# Fitting a minibinder to eukaryotic translation initiation factor 6

A phenylalanine near the end of the target sequence offers a broad aromatic ring for a binder to lean on. It belongs to eukaryotic translation initiation factor 6, at a site where a helical stretch lies beside an accessible strand.

Target sequence: MAGNRHGLLVPATTTDQELQHLRNSLPDSVAMQRVEERLSALGNVIACNDYVALVHPDIDRETEEIIADVLQVEVFRQTVANNVLVGSYCALSNQGALVHPKTSIQAQDELSSLLQVPLVAGTVNRGSDVIGAGLVVNDWCAFIGLDTSATEVSVIEAAFKLQGQDTSAIAGMRDTLIDQFA

Starting minibinder: DHYKNGVRVAIGILIKNKPDNKYVTIITYIKDKDGDEQGSIILIRLGNESRTIPLRFITKDGEMVVDIDIKIKVSPDDIKVDVDVDIKPANQ

Folding the sequences together gives this model.
Amino acid sequence: MAGNRHGLLVPATTTDQELQHLRNSLPDSVAMQRVEERLSALGNVIACNDYVALVHPDIDRETEEIIADVLQVEVFRQTVANNVLVGSYCALSNQGALVHPKTSIQAQDELSSLLQVPLVAGTVNRGSDVIGAGLVVNDWCAFIGLDTSATEVSVIEAAFKLQGQDTSAIAGMRDTLIDQFA
Amino acid sequence: DHYKNGVRVAIGILIKNKPDNKYVTIITYIKDKDGDEQGSIILIRLGNESRTIPLRFITKDGEMVVDIDIKIKVSPDDIKVDVDVDIKPANQ
């Protein structure tokens, strides 16, 4: 799935029961549409916020038009660090972005200009470059993998404007919880 | 701390009330019977809004499900966090 405040795109294999459950759980203002995408899962081919979407460069024109119409976003065909699965290698909100650590400075500047948000390169889960697997974020919340280091958390907090805690306090709490089960 | 069928759950909560905003950080740690570890770090900027956060973890062998329901209540003077943990077999 891929979505924002305007819409939700679901796989073409989504059953009518699943679609009805989603409809019942979402505000009426959120458009929903099935999308056939053979390249990869939707979450791997699309990275979006409420204003823009980066998409797999080889996505069908019909699919591109559906993304633009349902999500109400400007769509750009892009790679992240020479990788076509943009949803796997970056995370976006309306306030910032985190991208693959091997993204060149020039590519970072280009992506930041397209996305109109501040952007940083970094990792999650102690050095993983598959950011989409270890980070889910919106404008008020981030879900991060437990193995993520204090330094990685600090970068995420700064990038997405979630700086509420001292990162040493977070690391200390994690260590305390782990020690309870040693 | 919660324990059932060899699955252990620990949850840490950090609350920070700053002049500009209210923040909560939640750390979840789950260890299953085989010693496999799962968990998350959740960063939250609350504003003045109370939140409910439902979490679901499935053990690697698929035998157990851990449901965590986190309720954050915001008042002018206080932030209160209530956590409910349910550890149950899959397919029940």

All structures and binding effects described here are computed, and none is measured. The binder has 92 residues, so any higher residue number belongs to the target. Each step alters the current lead, the best design up to that point.

## Step 1: D1N and R45N

Q: Binder D1, in a loop, grazes target Q180. R45, on strand 4, pairs with the W140 backbone and hydrogen-bonds to those of D139 and K161. What do two asparagines do?

A: Predicted affinity is higher, and both changes are kept. N1 hydrogen-bonds to Q180 and rests on F181. N45 loses the D139 and K161 bonds but still pairs with W140 and now lies against it. Either change could be responsible.

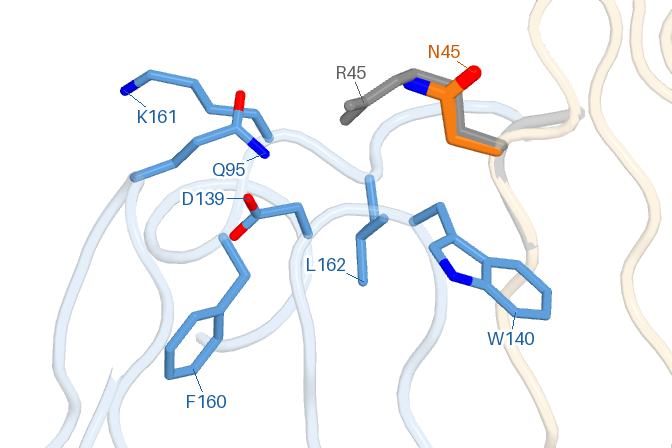
R45N near target D139, W140 and K161, with the old side chain gray, the new one orange and target residues blue. These views use one predicted model apiece and draw its polar contacts as dashes; some don't hold up in repeat predictions, and the text doesn't count them.

## Step 2: R8W, I11W and R51F

Q: On binder strand 2, R8 contacts target F181 and I11 skims L177, while R51 on strand 5 meets W140. How do aromatic replacements fare?

A: The modelled interaction gets much weaker, with no reliable placement of the binder. The rings may be too bulky, and they are dropped.

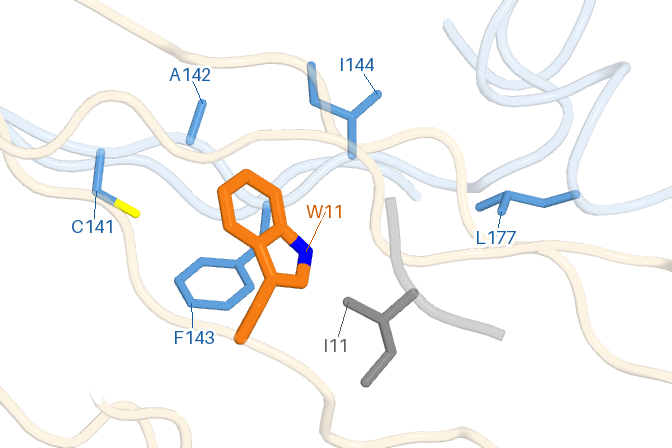
I11W, overlaid on the earlier pose, near target F143, I144 and L177.

## Step 3: I13V and Y23S

Q: Binder I13 brushes target M173, and Y23 on strand 3 covers loop residues Q163 and G164. What if both shrink?

A: The pair is predicted to be tolerated, without a clear gain, so the current lead stays. V13 still brushes M173, and S23 hydrogen-bonds to Q165, perhaps offsetting the lost ring.

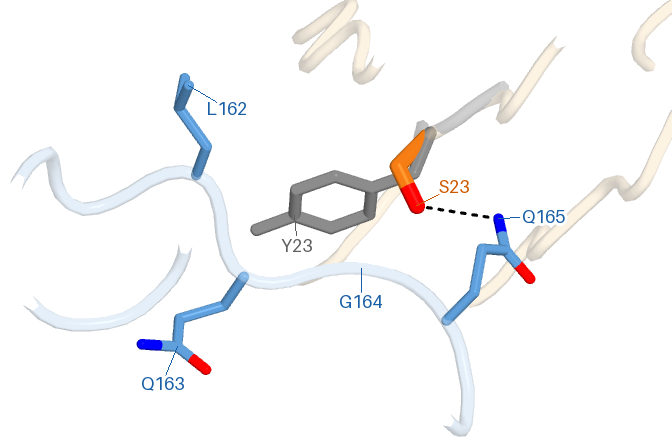
Y23S beside target Q163, G164 and Q165.

## Step 4: N1T, K31H and L43Y

Q: Binder N1 bonds to target Q180, and K31 to the F181 backbone. L43 on strand 4 nestles among A142, I144, V153 and L162. What follows from replacing all three?

A: This is predicted to be severely damaging and is discarded. No dependable complex emerges, though tyrosine's hydroxyl plausibly suits that nonpolar pocket poorly.

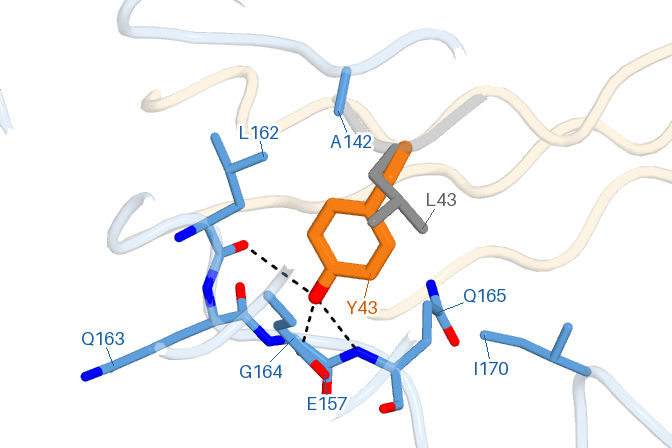
L43Y near target A142, E157 and L162.

## Step 5: N1F, R8M and I41Y

Q: Binder N1 and R8 touch target F181, while I41 pairs with the I144 backbone and contacts L146 and I170. How does the site take two rings and a methionine?

A: Predicted affinity is far lower, leaving the current lead in place. The binder's position becomes uncertain, so crowding by Y41 is only a guess.

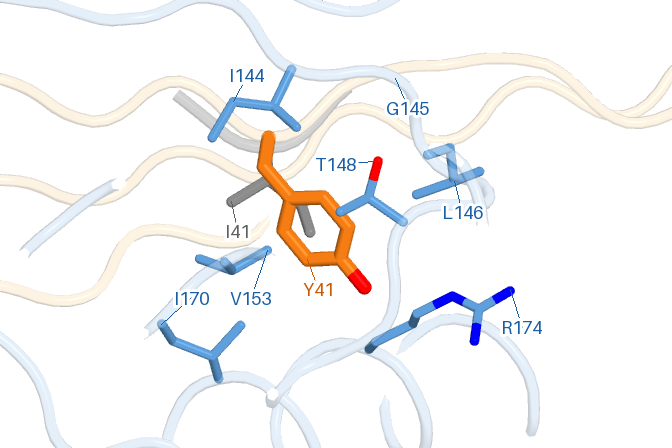
I41Y among target I144, L146 and I170.

## Step 6: K31V and G39L

Q: Binder K31 lies against target F181 and bonds to its backbone, and G39 on strand 4 just reaches L146. What happens with nonpolar side chains here?

A: The modelled interaction gets far weaker, without a trustworthy pose, and neither change is kept. Valine cannot make lysine's side-chain hydrogen bond, and leucine may lack room.

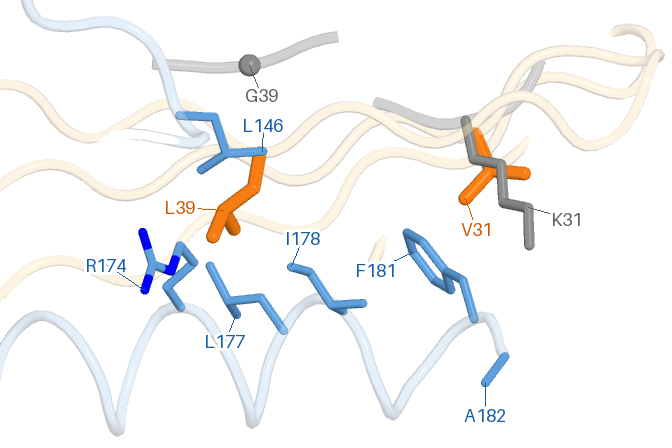
G39L and K31V, overlaid on the earlier pose, near target L146 and F181.

## Step 7: K16I and I42M

Q: Binder K16 on strand 2 meets target G164, and I42 on strand 4 sits against F143. Do these swaps matter?

A: Predicted affinity is lower, so both are dropped. I16 adds Q165 and M42 keeps F143, but binder I53 loses F143, L14 stops resting on Q165 and K31 loses its F181 bond. These indirect losses may outweigh the gains.

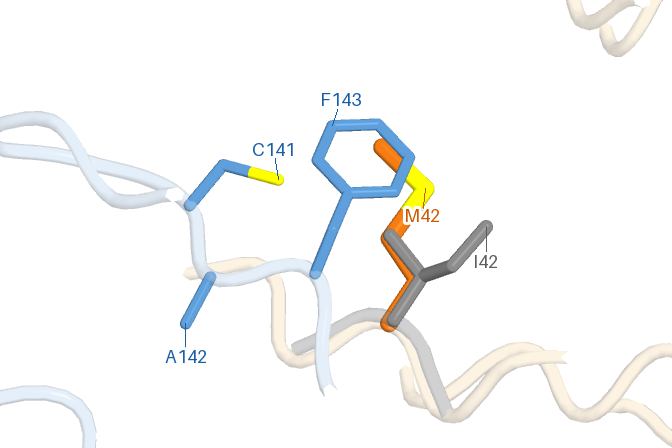
I42M beside target A142 and F143.

## Step 8: Q38I, I42T and I44M

Q: Along binder strand 4, Q38 grazes target L146, I42 contacts F143 and I44 contacts W140. What does reworking this strand bring?

A: The set is predicted to be highly damaging and is left behind. There is no reliable complex to inspect, but replacing both isoleucines may weaken contact with the target's rings.

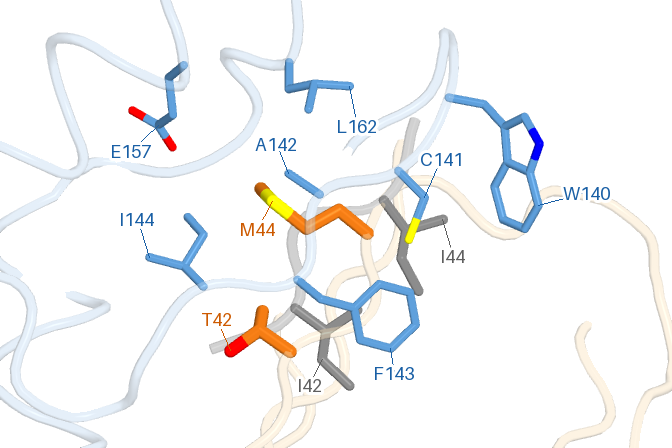
I44M and I42T, overlaid on the earlier pose, near target W140 and F143.

## Step 9: I27L, T28I and S40V

Q: Binder I27 on strand 3 touches the target's helical I170, M173, R174 and L177. T28 and S40 skim L146, and S40 also I144. What does this more hydrophobic combination do?

A: The modelled interaction gets stronger, and all three join the current lead. L27 keeps only M173 and R174, I28 stays peripheral, and V40 gains F143. That contact, or the strand preference of valine and isoleucine, may help.

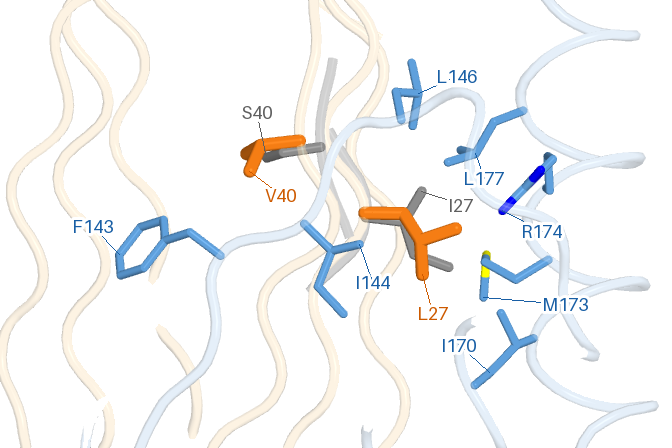
I27L and S40V with target F143, M173 and R174.

## Step 10: L27I and I42G

Q: Binder L27 meets target M173 and R174, and I42 leans on F143. What if the first reverts and the second loses its side chain?

A: Predicted affinity is lower, and the current lead stands. I27 regains I170 and L177, but G42 hardly reaches F143, and binder L43 loses packing against A142 and I144. Flexible glycine probably loosens the strand.

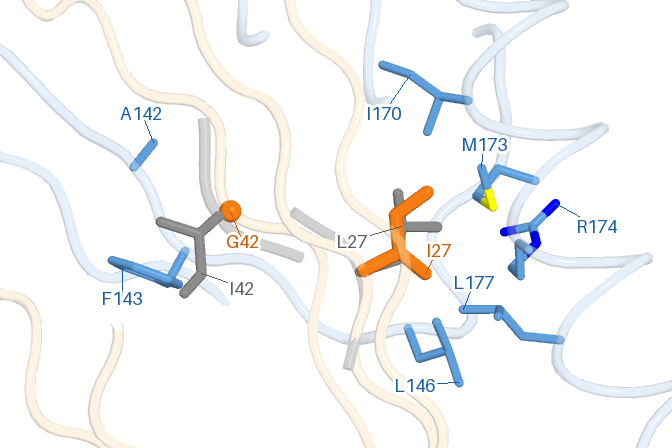
L27I and I42G with target F143, I170 and L177.

## Step 11: N1G, G39I and N45W

Q: In the current lead, N1 only brushes target Q180, G39 grazes L146, and N45 pairs with W140. How do one smaller and two larger residues fare?

A: Together they are predicted to be damaging and are not kept. I39 gains a backbone bond to L146 and W45 retains W140. However, binder Y29 and I41 lose L146 and V40 loses F143, suggesting that added bulk displaces neighbours.

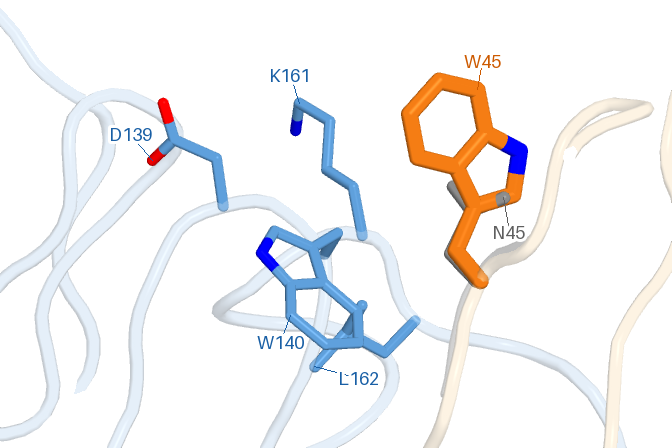
N45W near target W140, K161 and L162.

## Step 12: I13V and V40I

Q: Binder I13 lightly touches target M173, and V40 rests on F143. Does one carbon fewer at the first and one more at the second register?

A: The pair is predicted to be advantageous and carries forward. V13 stays marginal, I40 only skims F143 through L146, and binder K31 regains a bond to the F181 backbone. These contacts do not clearly explain the gain.

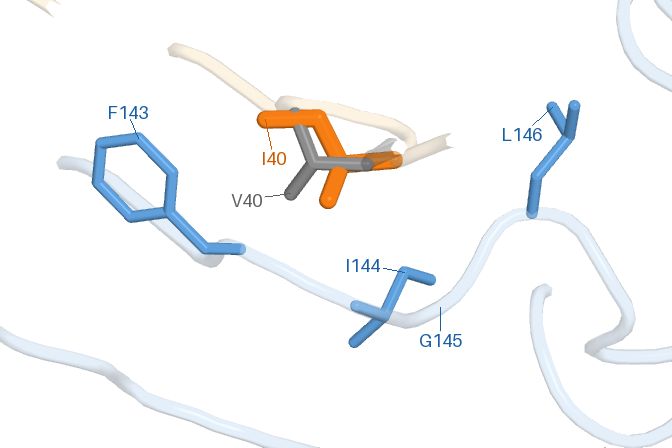
V40I alongside target F143, I144, G145 and L146.

## Step 13: A10V, Y29W and I42Q

Q: Binder A10 and Y29 both contact target L177 and F181, with Y29 also reaching L146 and I178. I42 meets F143. What if the first two grow and the third turns polar?

A: Predicted affinity is much lower, with no convincing pose, so nothing is retained. Crowding at the helix and poorer contact with F143 are both plausible causes.

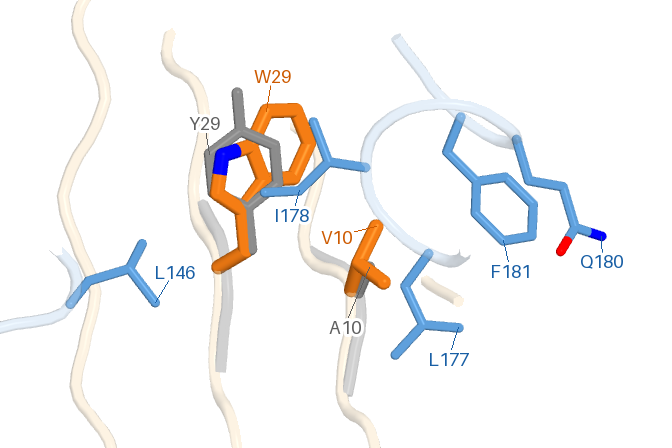
Y29W and A10V near target L177, I178 and F181.

## Step 14: R8E, I15N and L43F

Q: Binder R8 touches target F181, I15 brushes Q165, and L43 occupies the pocket by V153. What comes of a charge reversal, an amide and a ring?

A: The modelled interaction gets weaker, and the current lead holds. E8 keeps F181 and F43 adds E157, but binder N1, I41 and I53 lose F181, I170 and F143, respectively. The ring may fit at the expense of other contacts.

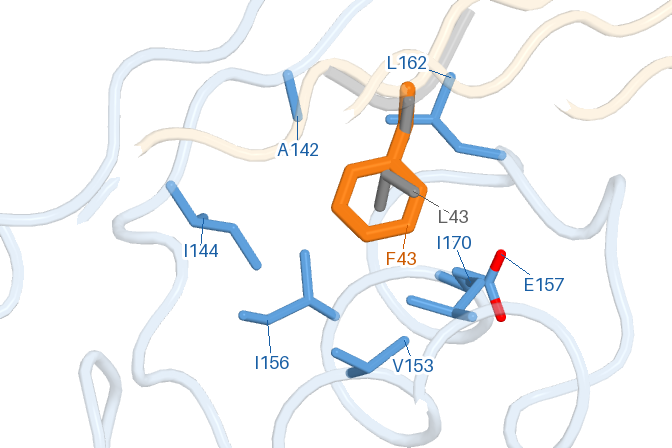
L43F among target I144, V153, E157 and L162.

## Step 15: R8K, Y23S and Y29F

Q: Binder R8 meets target F181, Y23 covers L162 through G164, and Y29 spans L146, L177, I178 and F181. What does trimming all three do?

A: It is predicted to be damaging, and the changes are set aside. K8 and F29 keep their partners and S23 bonds to the Q163 backbone. Binder N1, A10 and T25 each lose a helix contact, which may explain the decline.

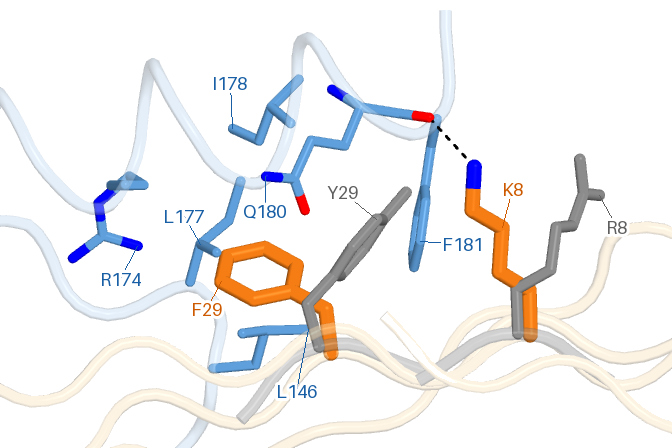
Y29F and R8K near target L146, L177 and F181.

## Step 16: Y23S, I40V and P89D

Q: Binder Y23 lies along target L162 through G164, I40 skims the target strand, and P89 on strand 7 has no lasting contact. How does this combination fare?

A: Predicted affinity is higher, making this the current lead. S23 hydrogen-bonds to Q165, binder K16 bonds to the G164 backbone, and V40 settles on F143, while D89 stays out of contact. Y23S also appeared in neutral and weaker variants, so its value may depend on the accompanying changes.

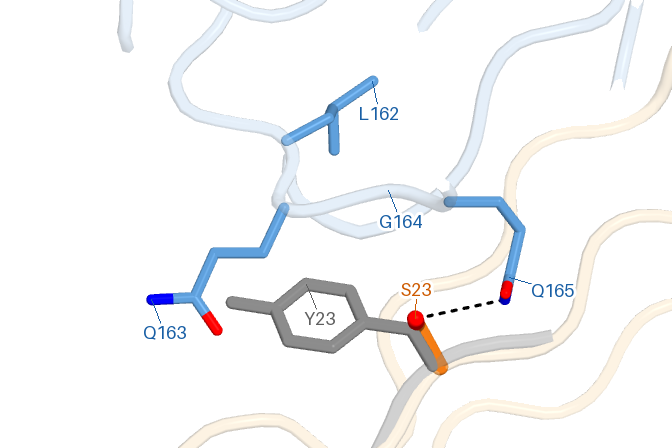
Y23S with target L162, Q163, G164 and Q165.

## The resulting design

The design from step 16 is the best overall, with far higher predicted affinity than the start and a confidently modelled interface. It carries D1N, I13V, Y23S, I27L, T28I, S40V, R45N and P89D.

Final sequence: NHYKNGVRVAIGVLIKNKPDNKSVTILIYIKDKDGDEQGVIILINLGNESRTIPLRFITKDGEMVVDIDIKIKVSPDDIKVDVDVDIKDANQ

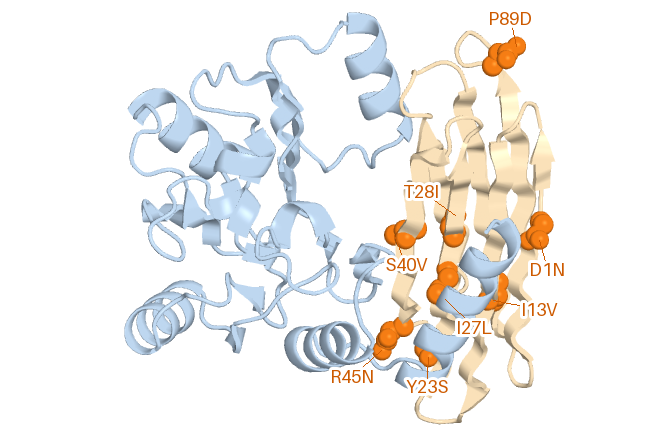
The final complex, with the target pale blue, the binder pale orange and side chains that differ from the start as orange spheres.

## What this target wants

The predictions favor a binder strand that pairs with the target backbone: G39 with L146, I41 with I144, L43 with A142 and N45 with W140. Medium-sized aliphatic side chains suit its middle, where V40 and I42 cover target F143, helped by I53 and L55.

Against the target's helical stretch, the models favor a largely nonpolar face of binder A10, L14, L27 and Y29, with N1, R8 and K31 gathered around target F181. Polar groups suit the rim, where binder N1 bonds to Q180, K16 to G164 and S23 to Q165.

Because changes came in groups, individual warnings are inferences. Still, predicted affinity was lower in every variant that replaced binder R8, Y29, K31 or I42, enlarged G39, or put a ring at position 41 or 43. The predictions favor keeping that core and making modest changes around it.